# Fitting a nanobody to the helices of a VapC ribonuclease

A surface that mixes oily and charged side chains poses a chemical problem: a binder must cover the first without stranding the second away from water. Such a site, mostly helical, lies on our target, ribonuclease VapC from Chloroflexota.

Target sequence: MRVLLNATFVIDYLRAEPAAVQRWRELISSGDEPLLTEIVVCEVRAGVAPIAMDGFLRFIRPIELIQPGPDAALLAGEWRAEARGRGVTLGLADALIAAAAHAVGATVLTRNVRDFSLTPVAVAAY

Starting nanobody: QVKLEESGGGLVQAGGSLRLSCAASGRNFSRYVMGWFRQTPGKERELVAAIEGGIGFIHYADSVKGRFTISRDNAKSTVYLQMNSLKPEDTAVYYCAAVGVFSPDDYWGPGTQVTVSS

The two are predicted to dock like this:
């Protein structure tokens, strides 16, 4: 299974939160394929303390980076327009992350499943 | 709250070895980056070595690579710094620190003096 790591998961993992550490162990032992987007890398990087930077960089280095591309960006925009039509806001970052995962058939791994409820993307909590 | 207490400092001749220990008390020791910093008078405190709790990455300052080894024992809430091939420029007060990966919160010990004579 292909699993796109949302920023909440990466942050919890780097903090050694037990649920995230255990979920990572399960992901690796099952042979699931972890994925990242530039958006998630950017979001997590913004908060990393200098002392933890090398650990962050070493964590992300072996993980396949997928890029949403123009078709995924258009789909994310479509979802945002639909949400706006219902009077609800779907954030730019969440829309792009969802569209990237959807484009490659990946499940989004996140602490907050509801953040993606306005999209058809597959989502898992940890 | 994390409380830190260093031990193992002292006077040693150049080429010698010392082992520093840092005993931590408080909650969630394993979730902090544990580090050793050092400071000489009139200079900024500098990172010597750090060890992450969760993913276990270890970092060394270039000036100590190959000579110093950091380790942690989460069960004992203790961090160690093995210092080999000591040089006079390693003379400093060594501080143990517990630093959050994403938090400005950090905790420091009172420091232990290491003096390396030529």
């Amino acid at each position: 299974m292909r699993v796109l790591l949302n920023a909440t998961f990466v942050i919890d993992y780097l903090r050694a939160e037990p649920a995230a550490v255990q979920r990572w162990r399960e992901l690796i032992s099952s042979g699931d394929e972890p994925l990242l987007t530039e958006i998630v890398v950017c979001e997590v990087r913004a908060g990393v303390a200098p002392i933890a930077m090398d650990g962050f960089l070493r964590f992300i280095r072996p993980i396949e980076l997928i890029q949403p591309g123009p078709d995924a960006a258009l789909l994310a925009g479509e979802w945002r327009a639909e949400a706006r039509g219902r009077g609800v806001t779907l954030g730019l970052a969440d829309a792009l992350i969802a569209a990237a995962a959807h484009a490659v058939g990946a499940t989004v791994l996140t602490r907050n499943v509801r953040d993606f409820s306005l999209t058809p993307v597959a989502v898992a909590a940890y | 709250q994390v409380k830190l207490e260093e031990s193992g400092g002292g006077l040693v001749q150049a080429g010698g070895s010392l082992r520093l220990s840092c005993a931590a008390s408080g909650r969630n020791f394993s979730r902090y980056v544990m580090g050793w910093f050092r400071q000489t008078p009139g200079k900024e405190r500098e990172l010597v070595a750090a060890i992450e709790g969760g993913i276990g990455f270890i970092h060394y300052a270039d000036s100590v690579k190959g000579r110093f080894t950091i380790s942690r024992d989460n069960a004992k809430s203790t961090v160690y710094l093995q210092m080999n091939s000591l040089k006079p420029e390693d003379t400093a007060v060594y501080y143990c620190a517990a630093v959050g990966v994403f938090s400005p919160d950090d905790y420091w010990g009172p420091g232990t003096q290491v003096t390396v004579s030529s």

Every structure and every effect described here is computed rather than measured. Each round alters the current lead, the best design so far. Residues are numbered sequentially along each chain, not by an antibody scheme, and all changes are in the nanobody, whose binding loops are CDR1, CDR2 and CDR3.

## Round 1

What do V33→W in CDR1 and I55→W and F57→H in CDR2 do together?

Prediction: Computed binding goes down, and the starting design remains the current lead. Neither version can be placed reliably on the target, so contacts cannot explain the difference.

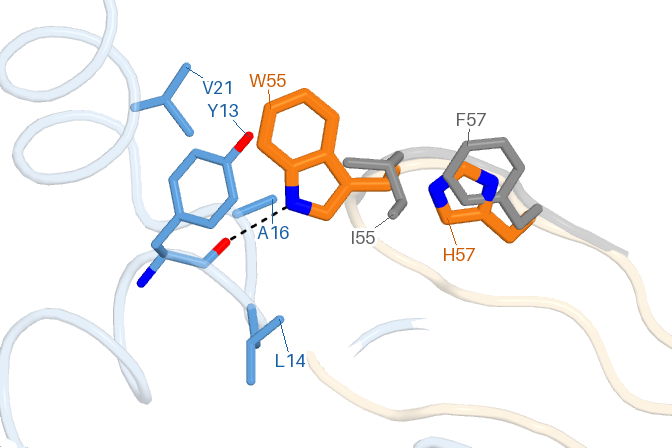
I55→W and F57→H near target Y13, L14, A16 and V21, with the old binder laid onto the new pose, old side chains gray, new ones orange and target residues blue. The close-ups each come from a single predicted structure, whose polar contacts are dashed; the text goes by what most predictions agree on, which may be fewer bonds.

## Round 2

Does it matter if R31→K exchanges one positive side chain for another in CDR1?

Prediction: Computed binding is essentially unchanged, and the change is set aside. The charge stays the same, and the nanobody's placement is still uncertain.

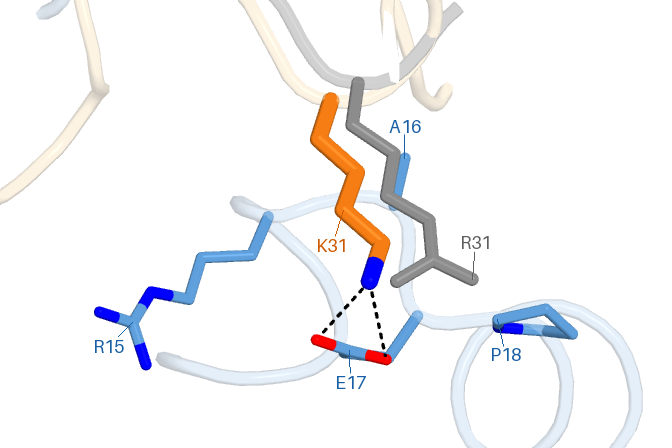
R31→K beside target R15, A16, E17 and P18.

## Round 3

How does CDR2 respond to G54→P with F57→Y?

Prediction: The pair is predicted to stabilize the complex and enters the current lead. A credible binding arrangement now emerges, with P54 against target Y13 and A16, and Y57 against target D54, G55 and R58. Proline may stiffen the loop, while tyrosine's hydroxyl may suit the charged surroundings, but their contributions cannot be separated here.

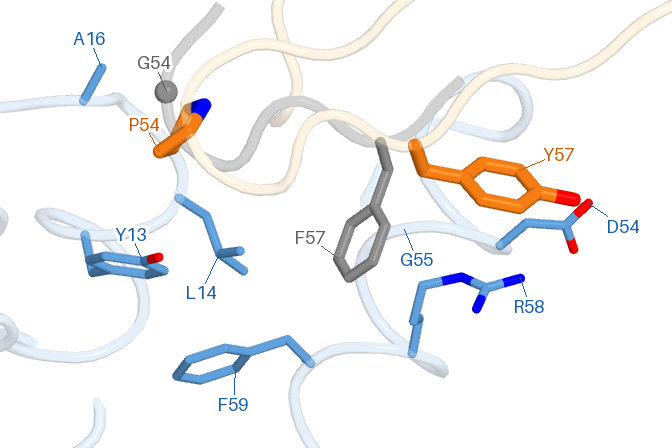
G54→P and F57→Y with target Y13, A16, D54, G55 and R58.

## Round 4

What follows from G100→P and F102→L in CDR3?

Prediction: Computed binding goes down sharply, and neither change is kept. In the current lead, G100 grazes target A49, while F102 nestles among target I11, L14, R15, V44, G47 and V48. The variant has no dependable placement. Leucine may underfill that pocket, proline may distort the loop, or both.

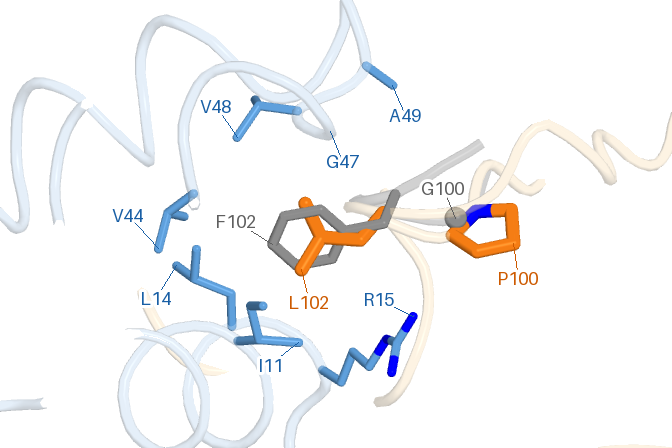
G100→P and F102→L among target I11, L14, R15, V44, V48 and A49.

## Round 5

What if P54→F in CDR2 accompanies V101→S in CDR3?

Prediction: This variant underperforms badly in silico and is dropped. In the current lead, P54 meets target Y13 and A16, while V101 rests on target L14 and A52 and shares a backbone hydrogen bond with target A49. With the changes, the binding arrangement becomes uncertain. Phenylalanine may be too bulky, and serine probably covers the nonpolar surface less well than valine.

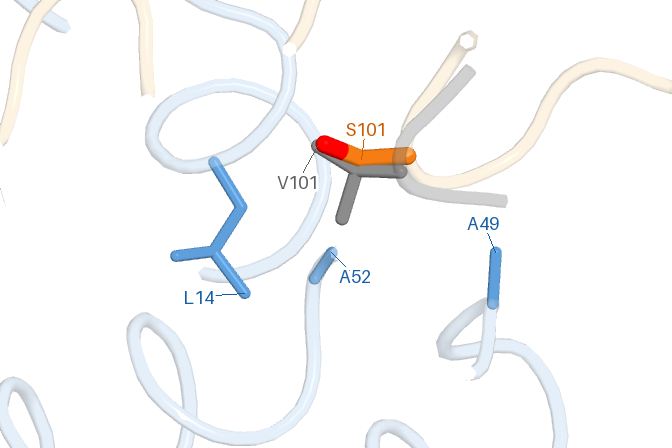
V101→S beside target L14, A49 and A52.

## Round 6

What is the effect of removing a CDR3 side chain with S103→G?

Prediction: Computed binding goes up, so G103 joins the current lead. Serine brushes target G47 and A49, and glycine brushes only A49, so the contacts do not account for the gain. Glycine's flexibility may help neighboring F102 settle.

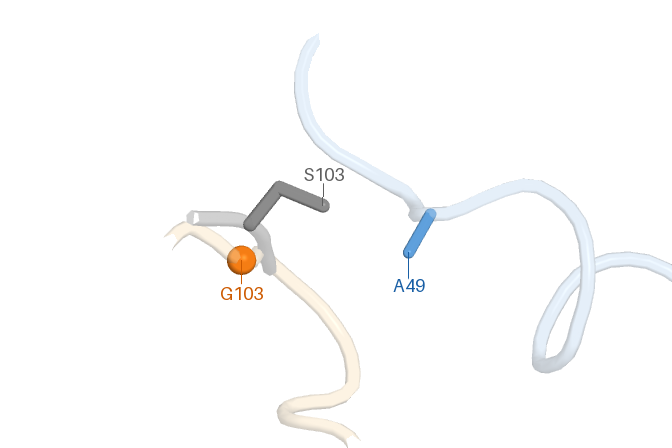
S103→G next to target A49.

## Round 7

How does the design fare with F102→P alone in CDR3?

Prediction: The change is predicted to destabilize the complex severely, so F102 stays. Its ring occupies the pocket lined by target I11, L14, V44 and V48, whereas the proline variant cannot be positioned with confidence. Proline probably lacks the reach to fill that space, and it also constrains the backbone.

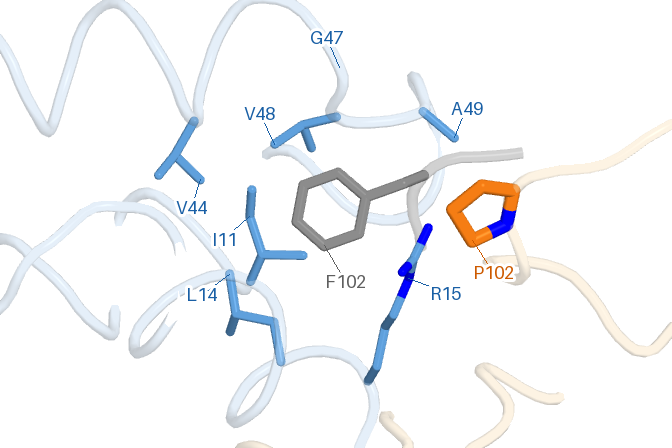
F102→P, with the variant laid onto the earlier design's pose, near target I11, L14, V44 and V48.

## Round 8

What happens when V101→L and F102→Y enlarge two adjacent CDR3 residues?

Prediction: Computed binding goes down steeply, and the current lead stands. V101 lies against target L14 and A52, next to F102 in its pocket, but the variant yields no trustworthy contacts to compare. Leucine's extra carbon could crowd the fit, or tyrosine's hydroxyl could be costly to bury.

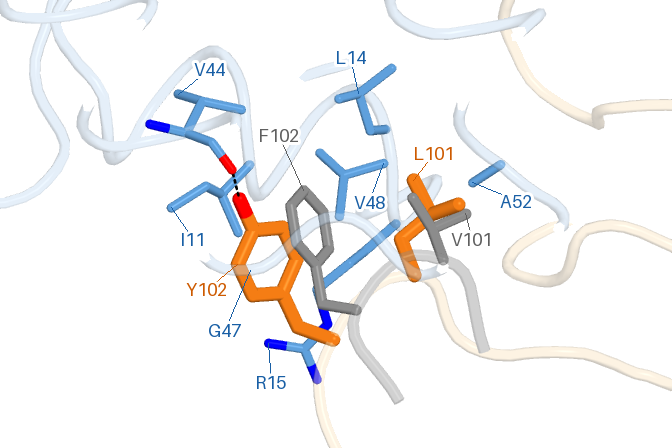
V101→L and F102→Y among target I11, L14, V44, V48 and A52.

## Round 9

Where do E52→I and I55→A, both in CDR2, take the design?

Prediction: The variant outperforms the current lead in silico and replaces it. E52 touches target A52, and I52 adds target G55. Meanwhile, I55 covers target L14, G55 and F59, but A55 merely skims target Y13.

Nearby, P54 gains target L14, Y57 trades target D54 for F59, and the backbone of binder I58 gains a hydrogen bond to target R58. Shedding a charge and some bulk may let the loop sit better, though neither change can claim the credit alone.

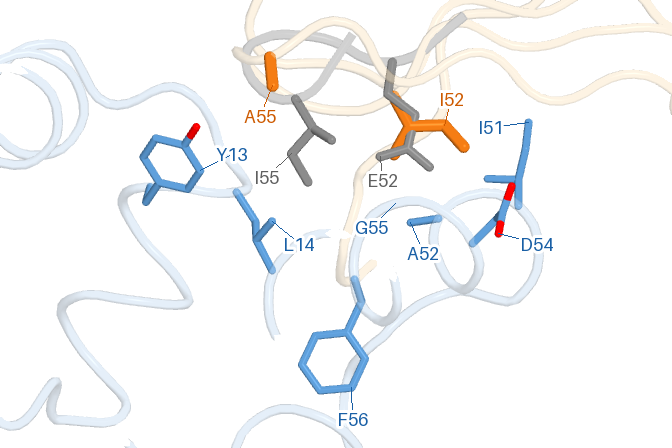
E52→I and I55→A with target Y13, L14, A52, D54 and G55.

## Round 10

What comes of pairing S30→D in CDR1 with F102→Y in CDR3?

Prediction: The pair is predicted to destabilize the complex greatly and is discarded. S30 only brushes target A16, while F102 is deeply engaged, and the variant's position is unresolved. Suspicion falls on the tyrosine, which round 8 shares, but the new negative charge could also matter.

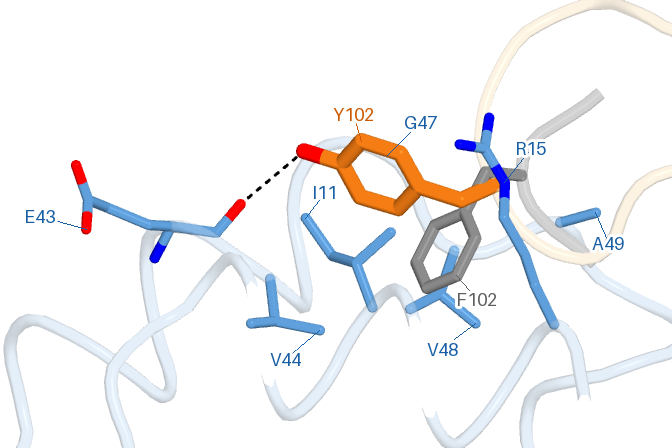
F102→Y near target I11, R15, E43, V44 and V48.

## Round 11

Does a smaller, more polar side chain, I58→T in CDR2, make a difference?

Prediction: Computed binding goes up, and T58 is carried forward. Both residues hydrogen-bond to target R58 through their backbone, so the contacts leave the improvement unexplained.

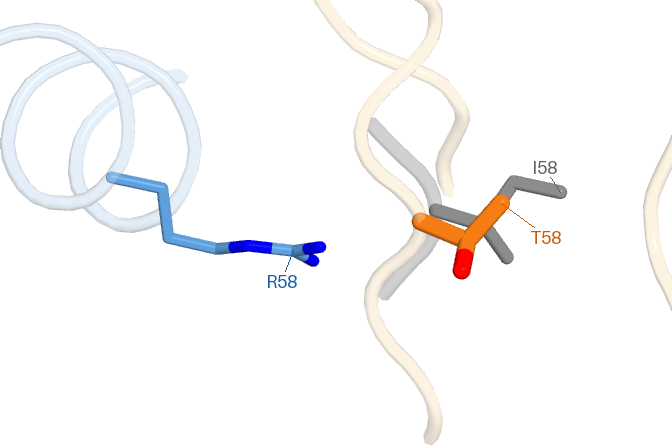
Binder I58→T beside target R58.

## Round 12

What does P54→S do on its own in CDR2?

Prediction: Serine underperforms by a wide margin in silico, so proline stays. By now P54 presses against target Y13, L14 and V21, whereas S54 makes only glancing contact with target A16 and V21. This patch seems to favor a compact, rigid, nonpolar residue, consistent with the earlier designs carrying glycine or phenylalanine here.

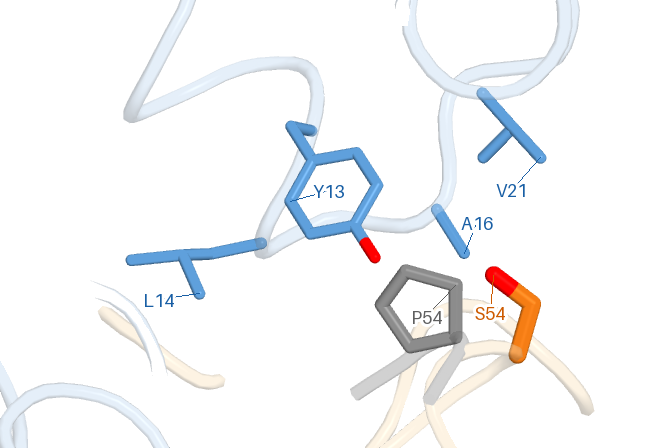
P54→S near target Y13, L14, A16 and V21.

## Round 13

How does exchanging one ring for another, Y57→H in CDR2, play out?

Prediction: Computed binding goes down, and the current lead keeps Y57. Tyrosine lies against target G55, R58 and F59, while histidine retains only the first two. The smaller, more polar ring probably covers this helix less well.

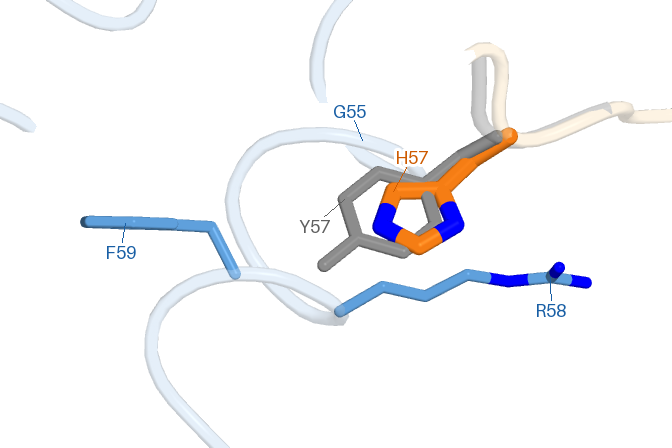
Y57→H alongside target G55, R58 and F59.

## Round 14

What results from one change in each loop: R31→K in CDR1, G53→P in CDR2 and D106→Y in CDR3?

Prediction: Together they are predicted to stabilize the complex, and all three enter the current lead. R31 forms a salt bridge with target E17 but sits close to the positive target R15; K31 keeps the bridge without that close approach. P53 grazes target A16 as well as the L14 that glycine brushes. Y106 lightly meets target I51, where aspartate has no steady partner.

Elsewhere, I52 gains target D54, P54 regains target A16, and Y57 loses target F59. Reduced repulsion and a stiffer CDR2 are plausible causes, but neither is isolated. R31→K alone is neutral in round 2, albeit in a design with no settled placement.

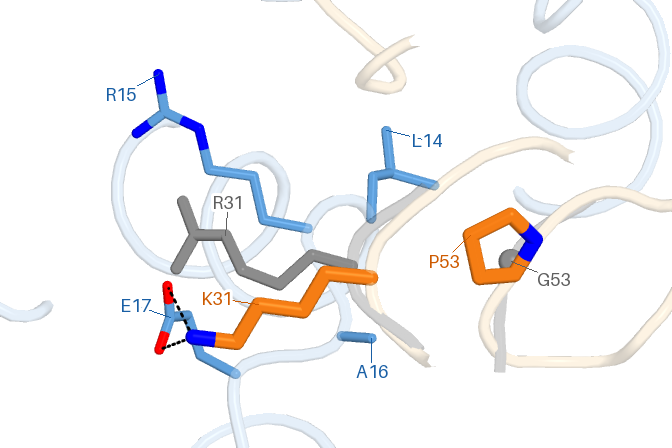
R31→K and G53→P with target L14, R15, A16 and E17.

## Round 15

What does F102→Y in CDR3 do with no accompanying change?

Prediction: Computed binding goes down sharply, and F102 is retained. Tyrosine keeps most of the pocket contacts and hydrogen-bonds to the backbone of target E43 and V44, while G103 gains a backbone hydrogen bond with target G47. Yet the ring loses target L14, I52 loses target D54, and T58 loses its bond to target R58.

Accommodating the hydroxyl may shift the nanobody at the expense of CDR2. New hydrogen bonds need not repay the cost of taking a polar group out of water.

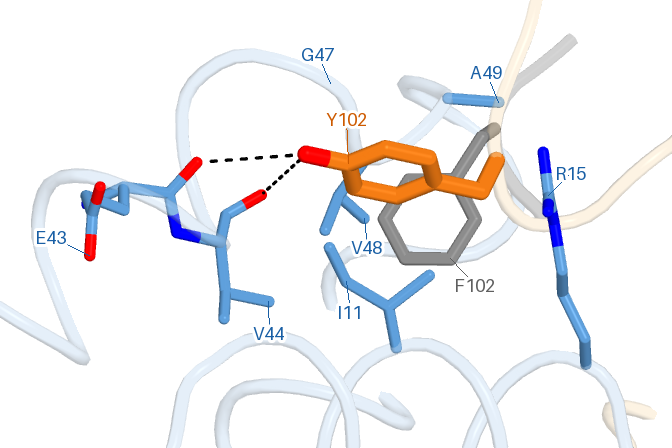
F102→Y among target I11, R15, E43, V44 and G47.

## Round 16

How do I52→F and Y57→H behave together in CDR2?

Prediction: The pair underperforms in silico and is not adopted. F52 meets the same target residues as isoleucine: A52, D54 and G55. However, H57 keeps target R58 while losing G55, and P54 loses target L14. Given round 13, histidine could explain the decline, leaving the effect of F52 unclear.

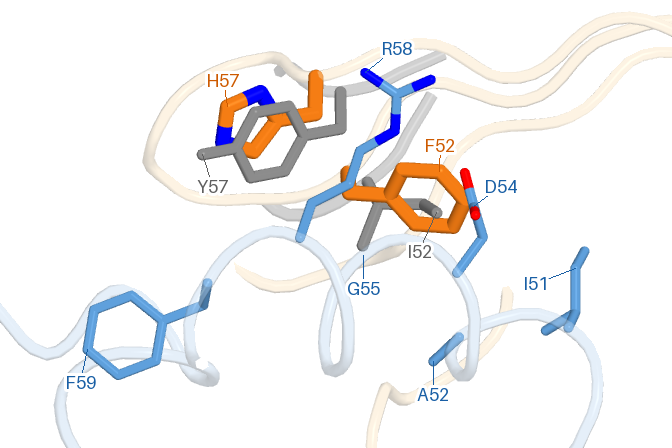
I52→F and Y57→H beside target A52, D54, G55 and R58.

## Round 17

What if G103→D and D105→L move a negative charge along CDR3?

Prediction: Computed binding holds about level, and the current lead is unchanged. Either residue at position 103 just skims target A49, and neither at 105 makes lasting contact. Both positions appear peripheral, although opposing effects could cancel.

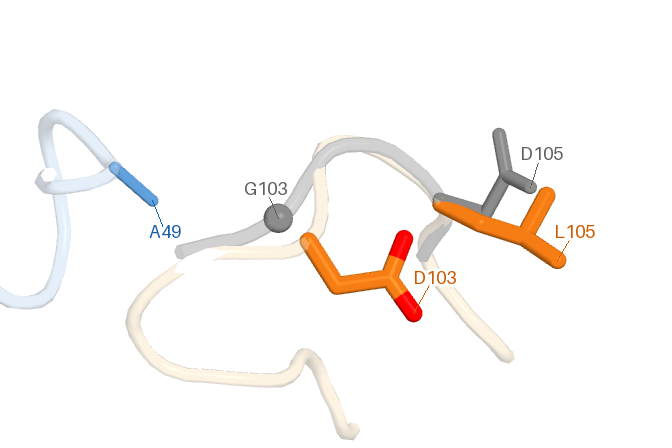
G103→D and D105→L with target A49.

## What this target wants from a binder

The best design is the one from round 14, which far outperforms the start in silico and has a confidently modelled interface. It carries R31→K, E52→I, G53→P, G54→P, I55→A, F57→Y, I58→T, S103→G and D106→Y.

Final sequence: QVKLEESGGGLVQAGGSLRLSCAASGRNFSKYVMGWFRQTPGKERELVAAIIPPAGYTHYADSVKGRFTISRDNAKSTVYLQMNSLKPEDTAVYYCAAVGVFGPDYYWGPGTQVTVSS

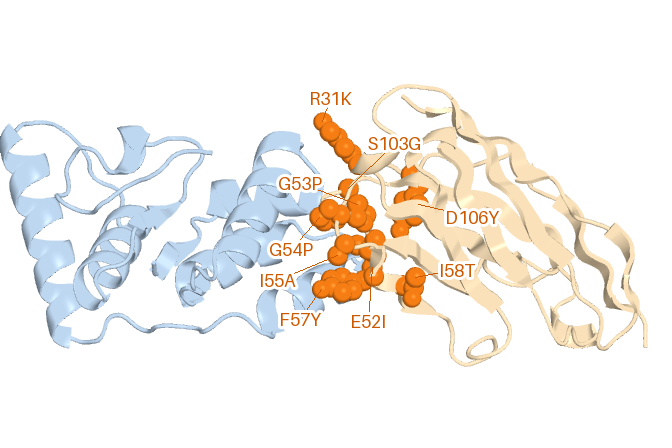
The final complex, with the target pale blue, the binder pale orange and side chains that differ from the start as orange spheres.

The predictions favor two nonpolar anchors: phenylalanine at binder position 102, in the pocket around target I11, L14, V44 and V48, and proline at 54, against target Y13, L14, A16 and V21. Binder V101 adds packing and a backbone hydrogen bond to target A49, while binder V33, F37, L47, A50 and V99 form an oily cradle for target I51.

Along the target helix bearing A52, G55 and R58, the favored binder has isoleucine at 52, tyrosine at 57 and threonine at 58, whose backbone bonds to target R58. It also has a lysine at 31 paired with target E17, and small residues at 55 and 103, although the choices at 31, 52 and 55 show gains only alongside other changes.

The predictions argue against proline or tyrosine at 102, serine at 54 and histidine at 57. Leucine at 102, phenylalanine at 54 and serine or leucine at 101 are also suspect, but appear only in combinations. Overall, computed binding favors a snug nonpolar fit at the anchors, even over a substitution that offers more hydrogen bonds.